# Reading the interface of a minibinder for an AlpA family regulator

The surface covered by the binder combined a hydrophobic stretch of loop near the target's N-terminus, strands bearing valine and isoleucine, and charged borders of arginine and glutamate. The target was an AlpA family phage regulatory protein from Burkholderia, and the binder was a helical minibinder of 90 residues.

Target sequence: MPATDVAMVVRPAKAAELLGIGVSTLWRYAKTVEDFPKPVRINSRVSVFVREELDNWVTNRIASARKAS

Starting binder sequence: HHPSPAEIAANEALEDRIIDELIERLGAIMNEPRPTVEEGERAIDEILRRRGPPPGIHRNLRRSFLPLWKRVLRQKRKRQAKAKGKKKNQ

Co-folded model of the target and the binder:
Amino acid sequence: MPATDVAMVVRPAKAAELLGIGVSTLWRYAKTVEDFPKPVRINSRVSVFVREELDNWVTNRIASARKAS
Amino acid sequence: HHPSPAEIAANEALEDRIIDELIERLGAIMNEPRPTVEEGERAIDEILRRRGPPPGIHRNLRRSFLPLWKRVLRQKRKRQAKAKGKKKNQ
């Protein structure tokens, strides 16, 4: 594969993989978790997530969990 | 007039290829040190012109990808500005 590693956006399956969750859980978070990154709808069949927003959300959750413990 | 299943599939396949090309090209521009709004807009318009999708698909993809580009670019600029501020405070 080419060495182009930084994706601007990712499809839902890859987003779920990056977060370590199922795709159904990804969509539940998008609906119910206030600070979860909002997906961008391209058309009736395709939505994407912004990669940096997912990365930031994960980082912030890890930081919050460490403070609470 | 109803498009055939084959016509529907062909337009969806073309649209999917354009989406993939847009994602790849905008990602490459985003990896540059100082990408601009105009670079992304130009790339979107070039790809849409070259691929020549039907006008409805053209319009919808442009309306989706241009705001997406601006959103991602704004986040990159914000991150870069925050990094400069942290160095000043140390």
């Amino acid at each position: 594969m080419p060495a182009t590693d930084v994706a601007m956006v990712v499809r839902p399956a890859k987003a779920a993989e990056l977060l370590g969750i199922g795709v159904s859980t990804l969509w539940r978070y998008a609906k119910t978790v206030e600070d979860f990154p909002k997906p961008v709808r391209i058309n009736s069949r395709v939505s994407v997530f912004v990669r940096e927003e997912l990365d930031n959300w994960v980082t912030n959750r890890i930081a919050s969990a460490r403070k609470a413990s | 007039h109803h498009p055939s299943p084959a016509e529907i599939a062909a337009n969806e396949a073309l649209e999917d290829r354009i989406i993939d090309e847009l994602i790849e090209r905008l990602g490459a521009i985003m990896n540059e040190p100082r990408p601009t709004v105009e670079e992304g807009e130009r790339a979107i318009d070039e790809i849409l012109r070259r691929r020549g999708p039907p006008p409805g698909i053209h319009r919808n993809l442009r309306r989706s990808f241009l705001p997406l580009w601006k959103r991602v670019l704004r986040q990159k600029r914000k991150r870069q500005a925050k990094a400069k501020g942290k160095k000043k405070n140390q």

Binder helices 1 and 3 laid nonpolar side chains against target M8, V9, V40, I42, V46 and V50. Acidic residues on helix 1 paired with target R11 and R45, while arginines on helix 3 met target E52 and E53.

All structures and binding effects here were computed, not measured, and may be mistaken. Each design made one change to the parent sequence, meaning the best binder up to that point, and was compared with it.

## Design 1: D16Y

D16, on binder helix 1, formed a salt bridge with target R45. Changing it to tyrosine left predicted binding about the same. The tyrosine found no lasting partner, but binder E12 and E15 also paired with R45, which may have made this bridge dispensable. The parent sequence kept D16.

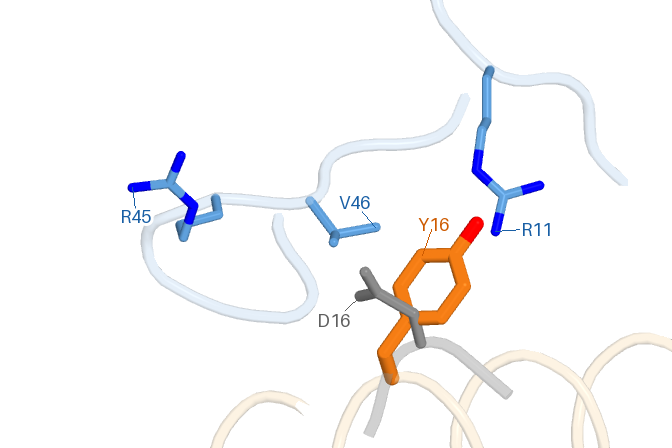
D16Y is shown with the old side chain in gray, the new one in orange, and target R11, R45 and V46 in blue. Throughout, dashed lines are the polar contacts of just the one model drawn; the text goes by what most predictions agree on, which may be fewer bonds.

## Design 2: S64R

On binder helix 3, S64 rested against target I42 and hydrogen-bonded to its backbone. The arginine variant was a better predicted binder. R64 gave up the hydrogen bond but still touched I42; its longer chain may have covered that residue more fully, or suited the helix better than serine. S64R was carried forward.

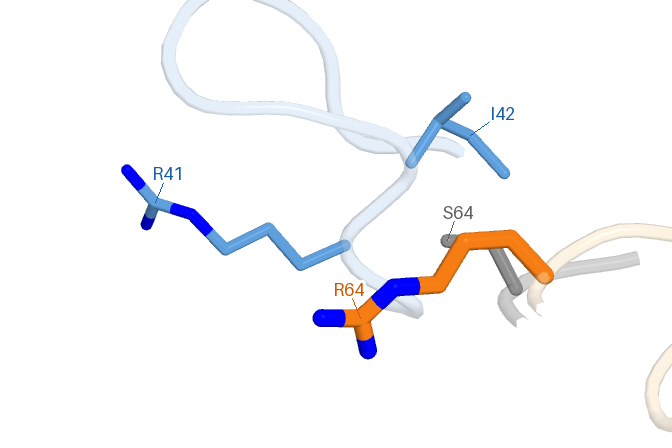
S64R is shown beside target R41 and I42.

## Design 3: D20K

D20K reversed the charge of a helix 1 residue that paired with target R11. By the score, the design was level with the parent sequence, so D20 stayed. The lysine made no steady contact, and several contacts shifted elsewhere. The lost salt bridge probably contributed little, or those shifts offset it.

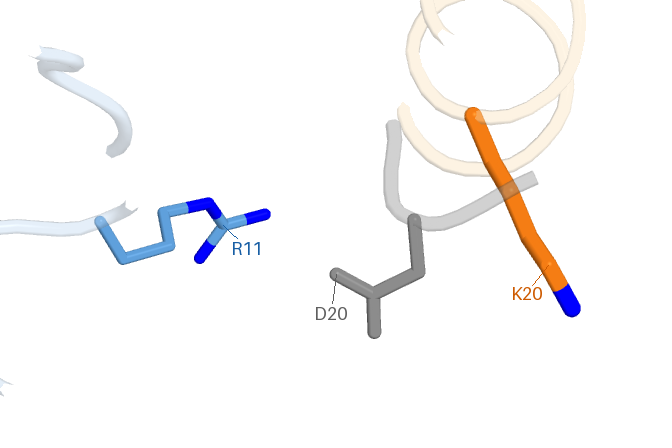
D20K is shown with target R11.

## Design 4: L61G

L61, on binder helix 3, only grazed target I42. With glycine there, predicted binding was far weaker, and the change was dropped. G61 had no stable target contact, and binder N60 lost its hydrogen bond to the I42 backbone. Removing the side chain and adding flexibility may have loosened this end of the helix.

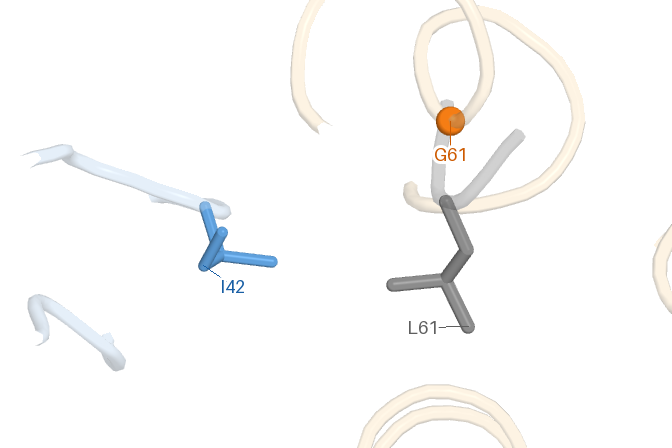
L61G appears with target I42.

## Design 5: F65Y

F65Y added a hydroxyl to a helix 3 ring that lay against target I42. The design was inferior by the score and was set aside. Y65 still touched I42, so the contacts offered no explanation. One possibility is that the polar hydroxyl was costly to bury.

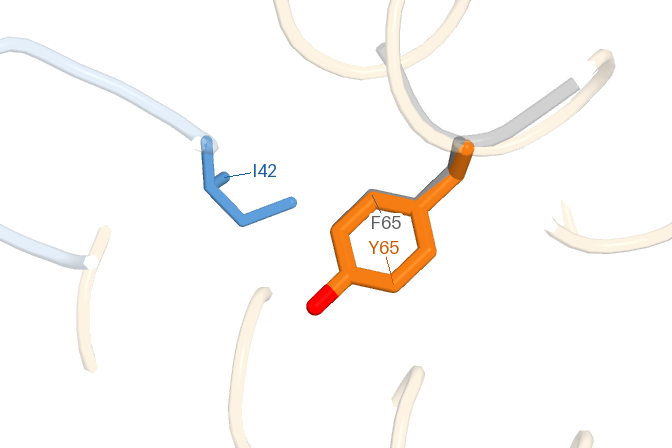
F65Y is shown next to target I42.

## Design 6: E15W

Binder E15, on helix 1, made a hydrogen bond to target N43 and a salt bridge to target R45. Tryptophan was predicted to diminish binding, and E15 was retained. The ring leaned on N43 but made neither polar interaction, suggesting that bulk could not replace the carboxylate.

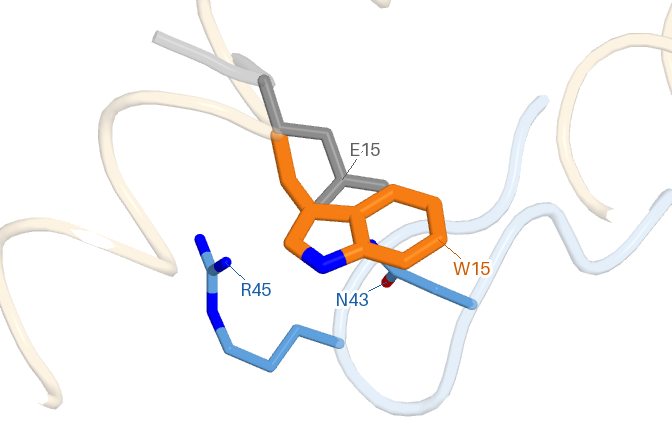
E15W is shown with target N43 and R45.

## Design 7: N31Y

In the parent sequence, N31 of helix 1 hydrogen-bonded to the backbone of target V6. Tyrosine made little difference to predicted binding and was not adopted. Y31 held no persistent contact, so the bond to this loop seemed to matter little.

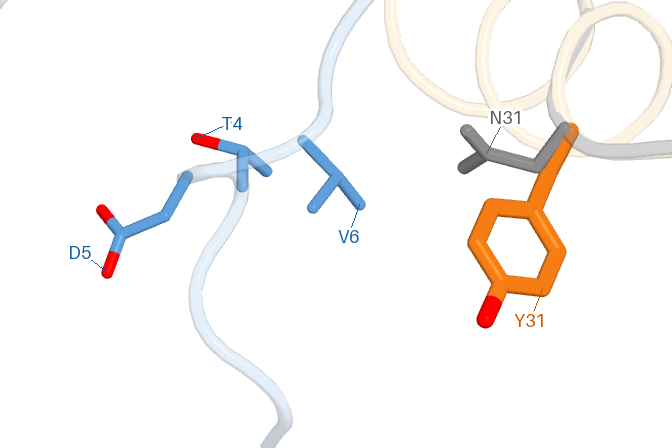
N31Y appears alongside target T4, D5 and V6.

## Design 8: R64P

Binder R64, which lay against target I42, was changed to proline. The result was a poorer predicted binder, and arginine stayed. P64 still touched I42, but the hydrogen bond from binder N60 to that residue's backbone disappeared. Proline lacks the amide hydrogen that helices rely on and may have distorted helix 3.

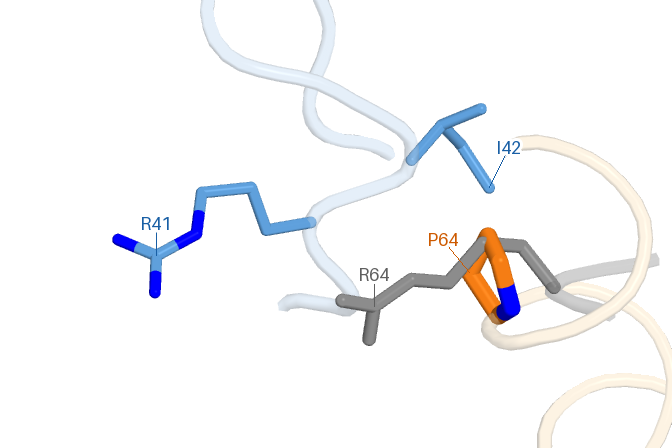
R64P is shown with target R41 and I42.

## Design 9: L61V

L61V shortened the binder leucine that brushed target I42. Predicted binding was weaker, leaving the parent sequence unchanged. V61 made no consistent target contact. Valine reaches less far than leucine and its branching is less favorable in helices, either of which could account for the loss.

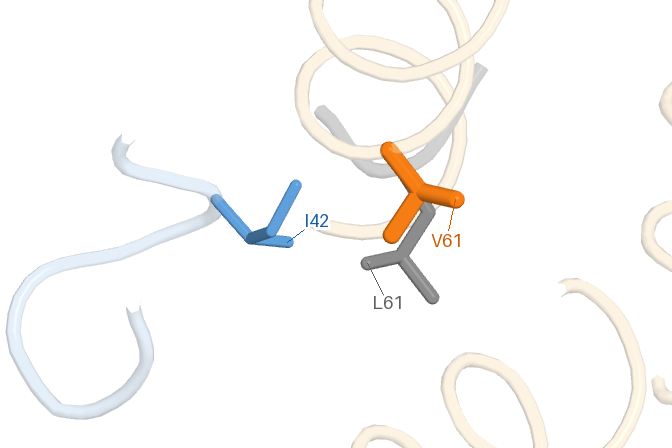
L61V is drawn with target I42.

## Design 10: L61F

The same leucine, at the fringe of target I42, was changed to phenylalanine. This design was comparable by the score, and L61 remained. The ring packed against I42 while other contacts came and went. Taken with glycine and valine, it suggested that the position needed a large hydrophobic side chain, perhaps partly to support the binder's own fold.

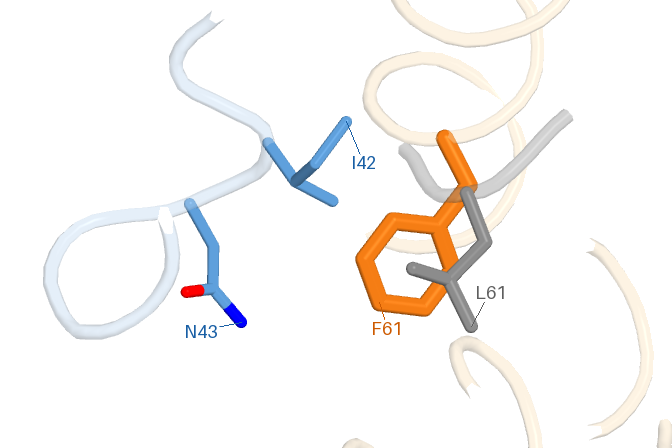
L61F is shown near target I42 and N43.

## Design 11: F65L

F65L exchanged the binder's ring against target I42 for a smaller aliphatic group. It gave a far poorer predicted binder and was discarded. Leucine still met I42, but binder I19 lost target V46, and binder N31 and N60 lost their hydrogen bonds to the target backbone. Since tyrosine also fell short, both the shape and the nonpolar character of phenylalanine probably mattered.

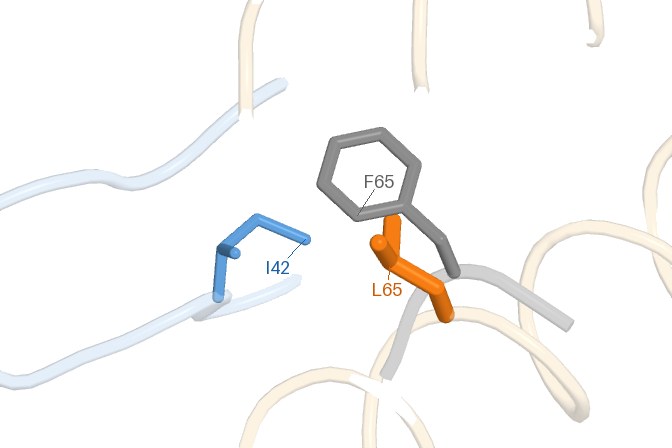
F65L appears beside target I42.

## Design 12: E15Q

E15Q removed the charge, but kept the approximate shape, of the binder residue linking target N43 and R45. The change was predicted to diminish binding and was not kept. Q15 preserved the hydrogen bond to N43 and lost the salt bridge. Tryptophan had lost that bridge too, pointing to the negative charge as the likely requirement.

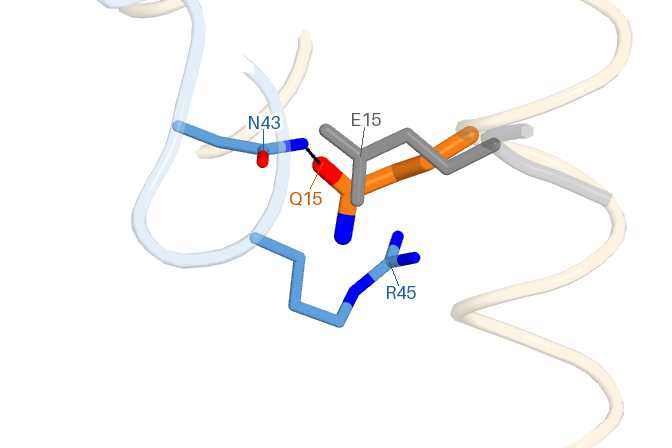
E15Q is drawn with target N43 and R45.

## Design 13: G27Y

G27, on binder helix 1, made only glancing contact with target V6 and M8. The tyrosine design was inferior by the score, so glycine stayed. Y27 bonded to the V6 backbone and packed against target V6, A7 and M8, but binder I19, N31 and L68 each lost contact with a partner. The large ring may have crowded the loop and displaced better interactions.

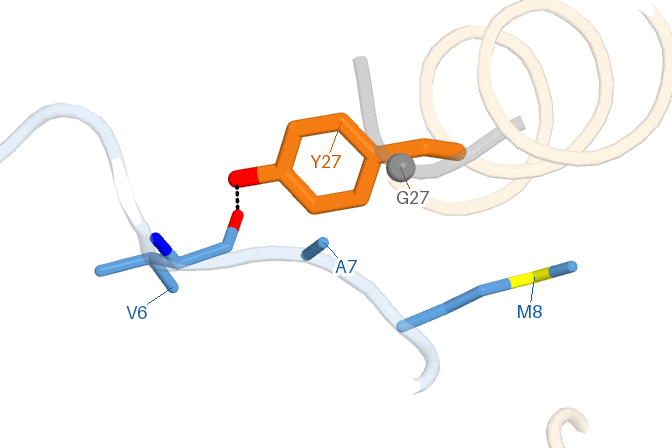
G27Y is shown with target V6, A7 and M8.

## Design 14: G27T

The same glycine, scarcely reaching target V6 and M8, was changed to threonine. Predicted binding was stronger, and G27T joined S64R in the parent sequence. T27 packed against target A7 and hydrogen-bonded to the M8 backbone. Unlike tyrosine, it left binder N31 bonded to target V6. A small side chain able to hydrogen-bond apparently filled the space without crowding it.

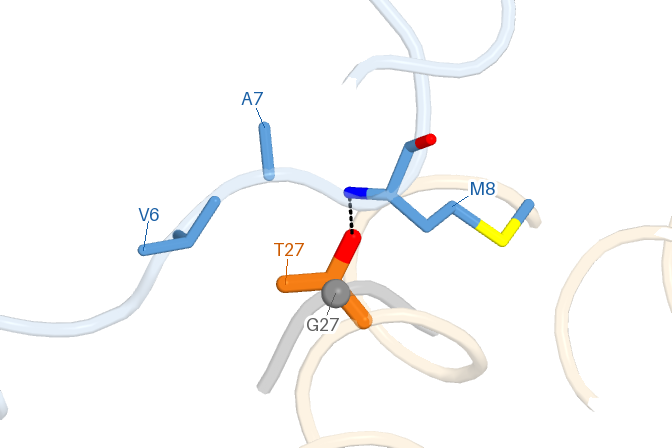
G27T is shown with target V6, A7 and M8.

## Design 15: R64I

R64I put a nonpolar residue in place of the binder arginine lying on target I42. Predicted binding was essentially unchanged, and R64 was retained. Isoleucine also packed against I42, although binder L68 lost touch with target V40. Arginine's earlier advantage over serine therefore probably owed more to its hydrocarbon portion than to its charge.

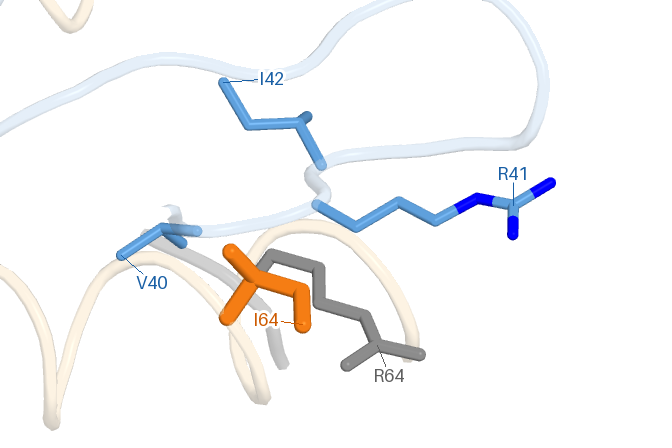
R64I appears with target V40, R41 and I42.

## Design 16: E12A

E12, on binder helix 1, lay along target R45 and formed a salt bridge with it. The alanine variant was an equivalent predicted binder and was not carried forward. A12 hardly reached R45. As at position 16, the binder's remaining acidic residues may have been enough to satisfy that arginine.

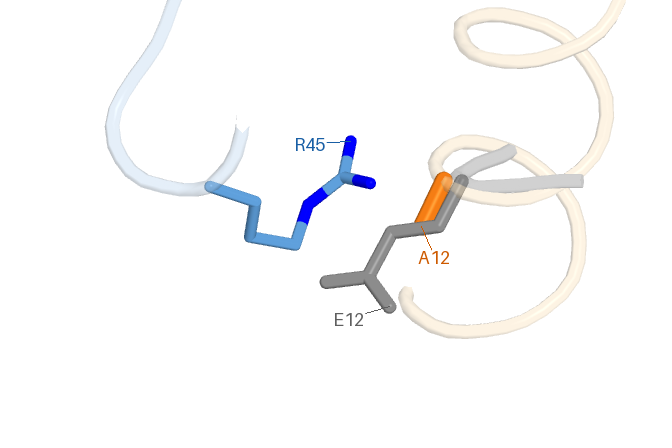
E12A is shown beside target R45.

## Design 17: R71T

R71, on binder helix 3, hydrogen-bonded to the backbone of target K38, touched target V50 and paired with target E53. With threonine, the design was about even by the score, and the parent sequence stood. T71 kept none of those interactions. The contacts did not explain this tolerance, though the cost of ordering and desolvating an arginine may have cancelled what it contributed.

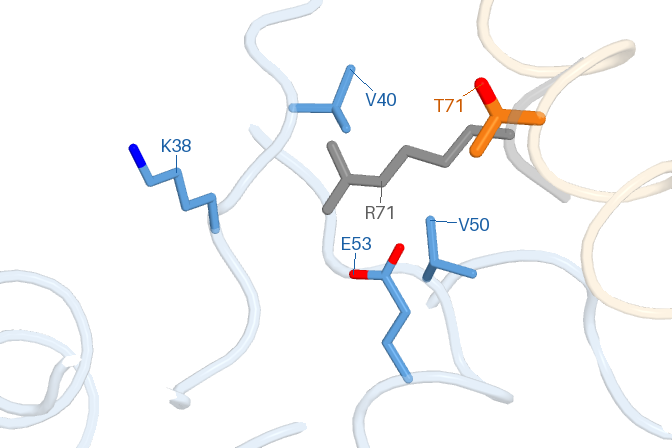
R71T is drawn with target K38, V40, V50 and E53.

## The resulting binder

The best design overall was design 14, carrying S64R and G27T. It was a far better predicted binder than the starting sequence, and its interface was modelled with confidence.

Final binder sequence: HHPSPAEIAANEALEDRIIDELIERLTAIMNEPRPTVEEGERAIDEILRRRGPPPGIHRNLRRRFLPLWKRVLRQKRKRQAKAKGKKKNQ

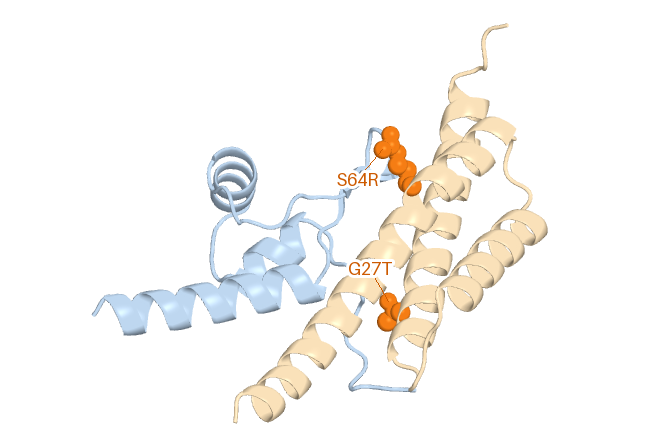
The whole final complex is shown with the target in pale blue, the binder in pale orange, and the side chains changed by G27T and S64R as orange spheres.

## What this target wants from a binder

Around target I42, the predictions favored substantial hydrocarbon side chains on binder helix 3: phenylalanine at 65, leucine or phenylalanine at 61, and arginine or isoleucine at 64. Against the loop at target A7 and M8, they favored a small hydrogen-bonding residue, threonine, at binder position 27. Beside target N43 and R45, they favored a negatively charged glutamate at binder position 15. Binder I19, I23, L26, M30, L68 and V72 completed the modelled hydrophobic face, but were never varied.

The polar contacts of binder E12, D16, D20, N31 and R71 could each be given up with little predicted effect, although they were not removed together. The choices to avoid, by these predictions, were small residues at 61, proline at 64, leucine or tyrosine at 65, a bulky ring at 27, and loss of the charge at 15.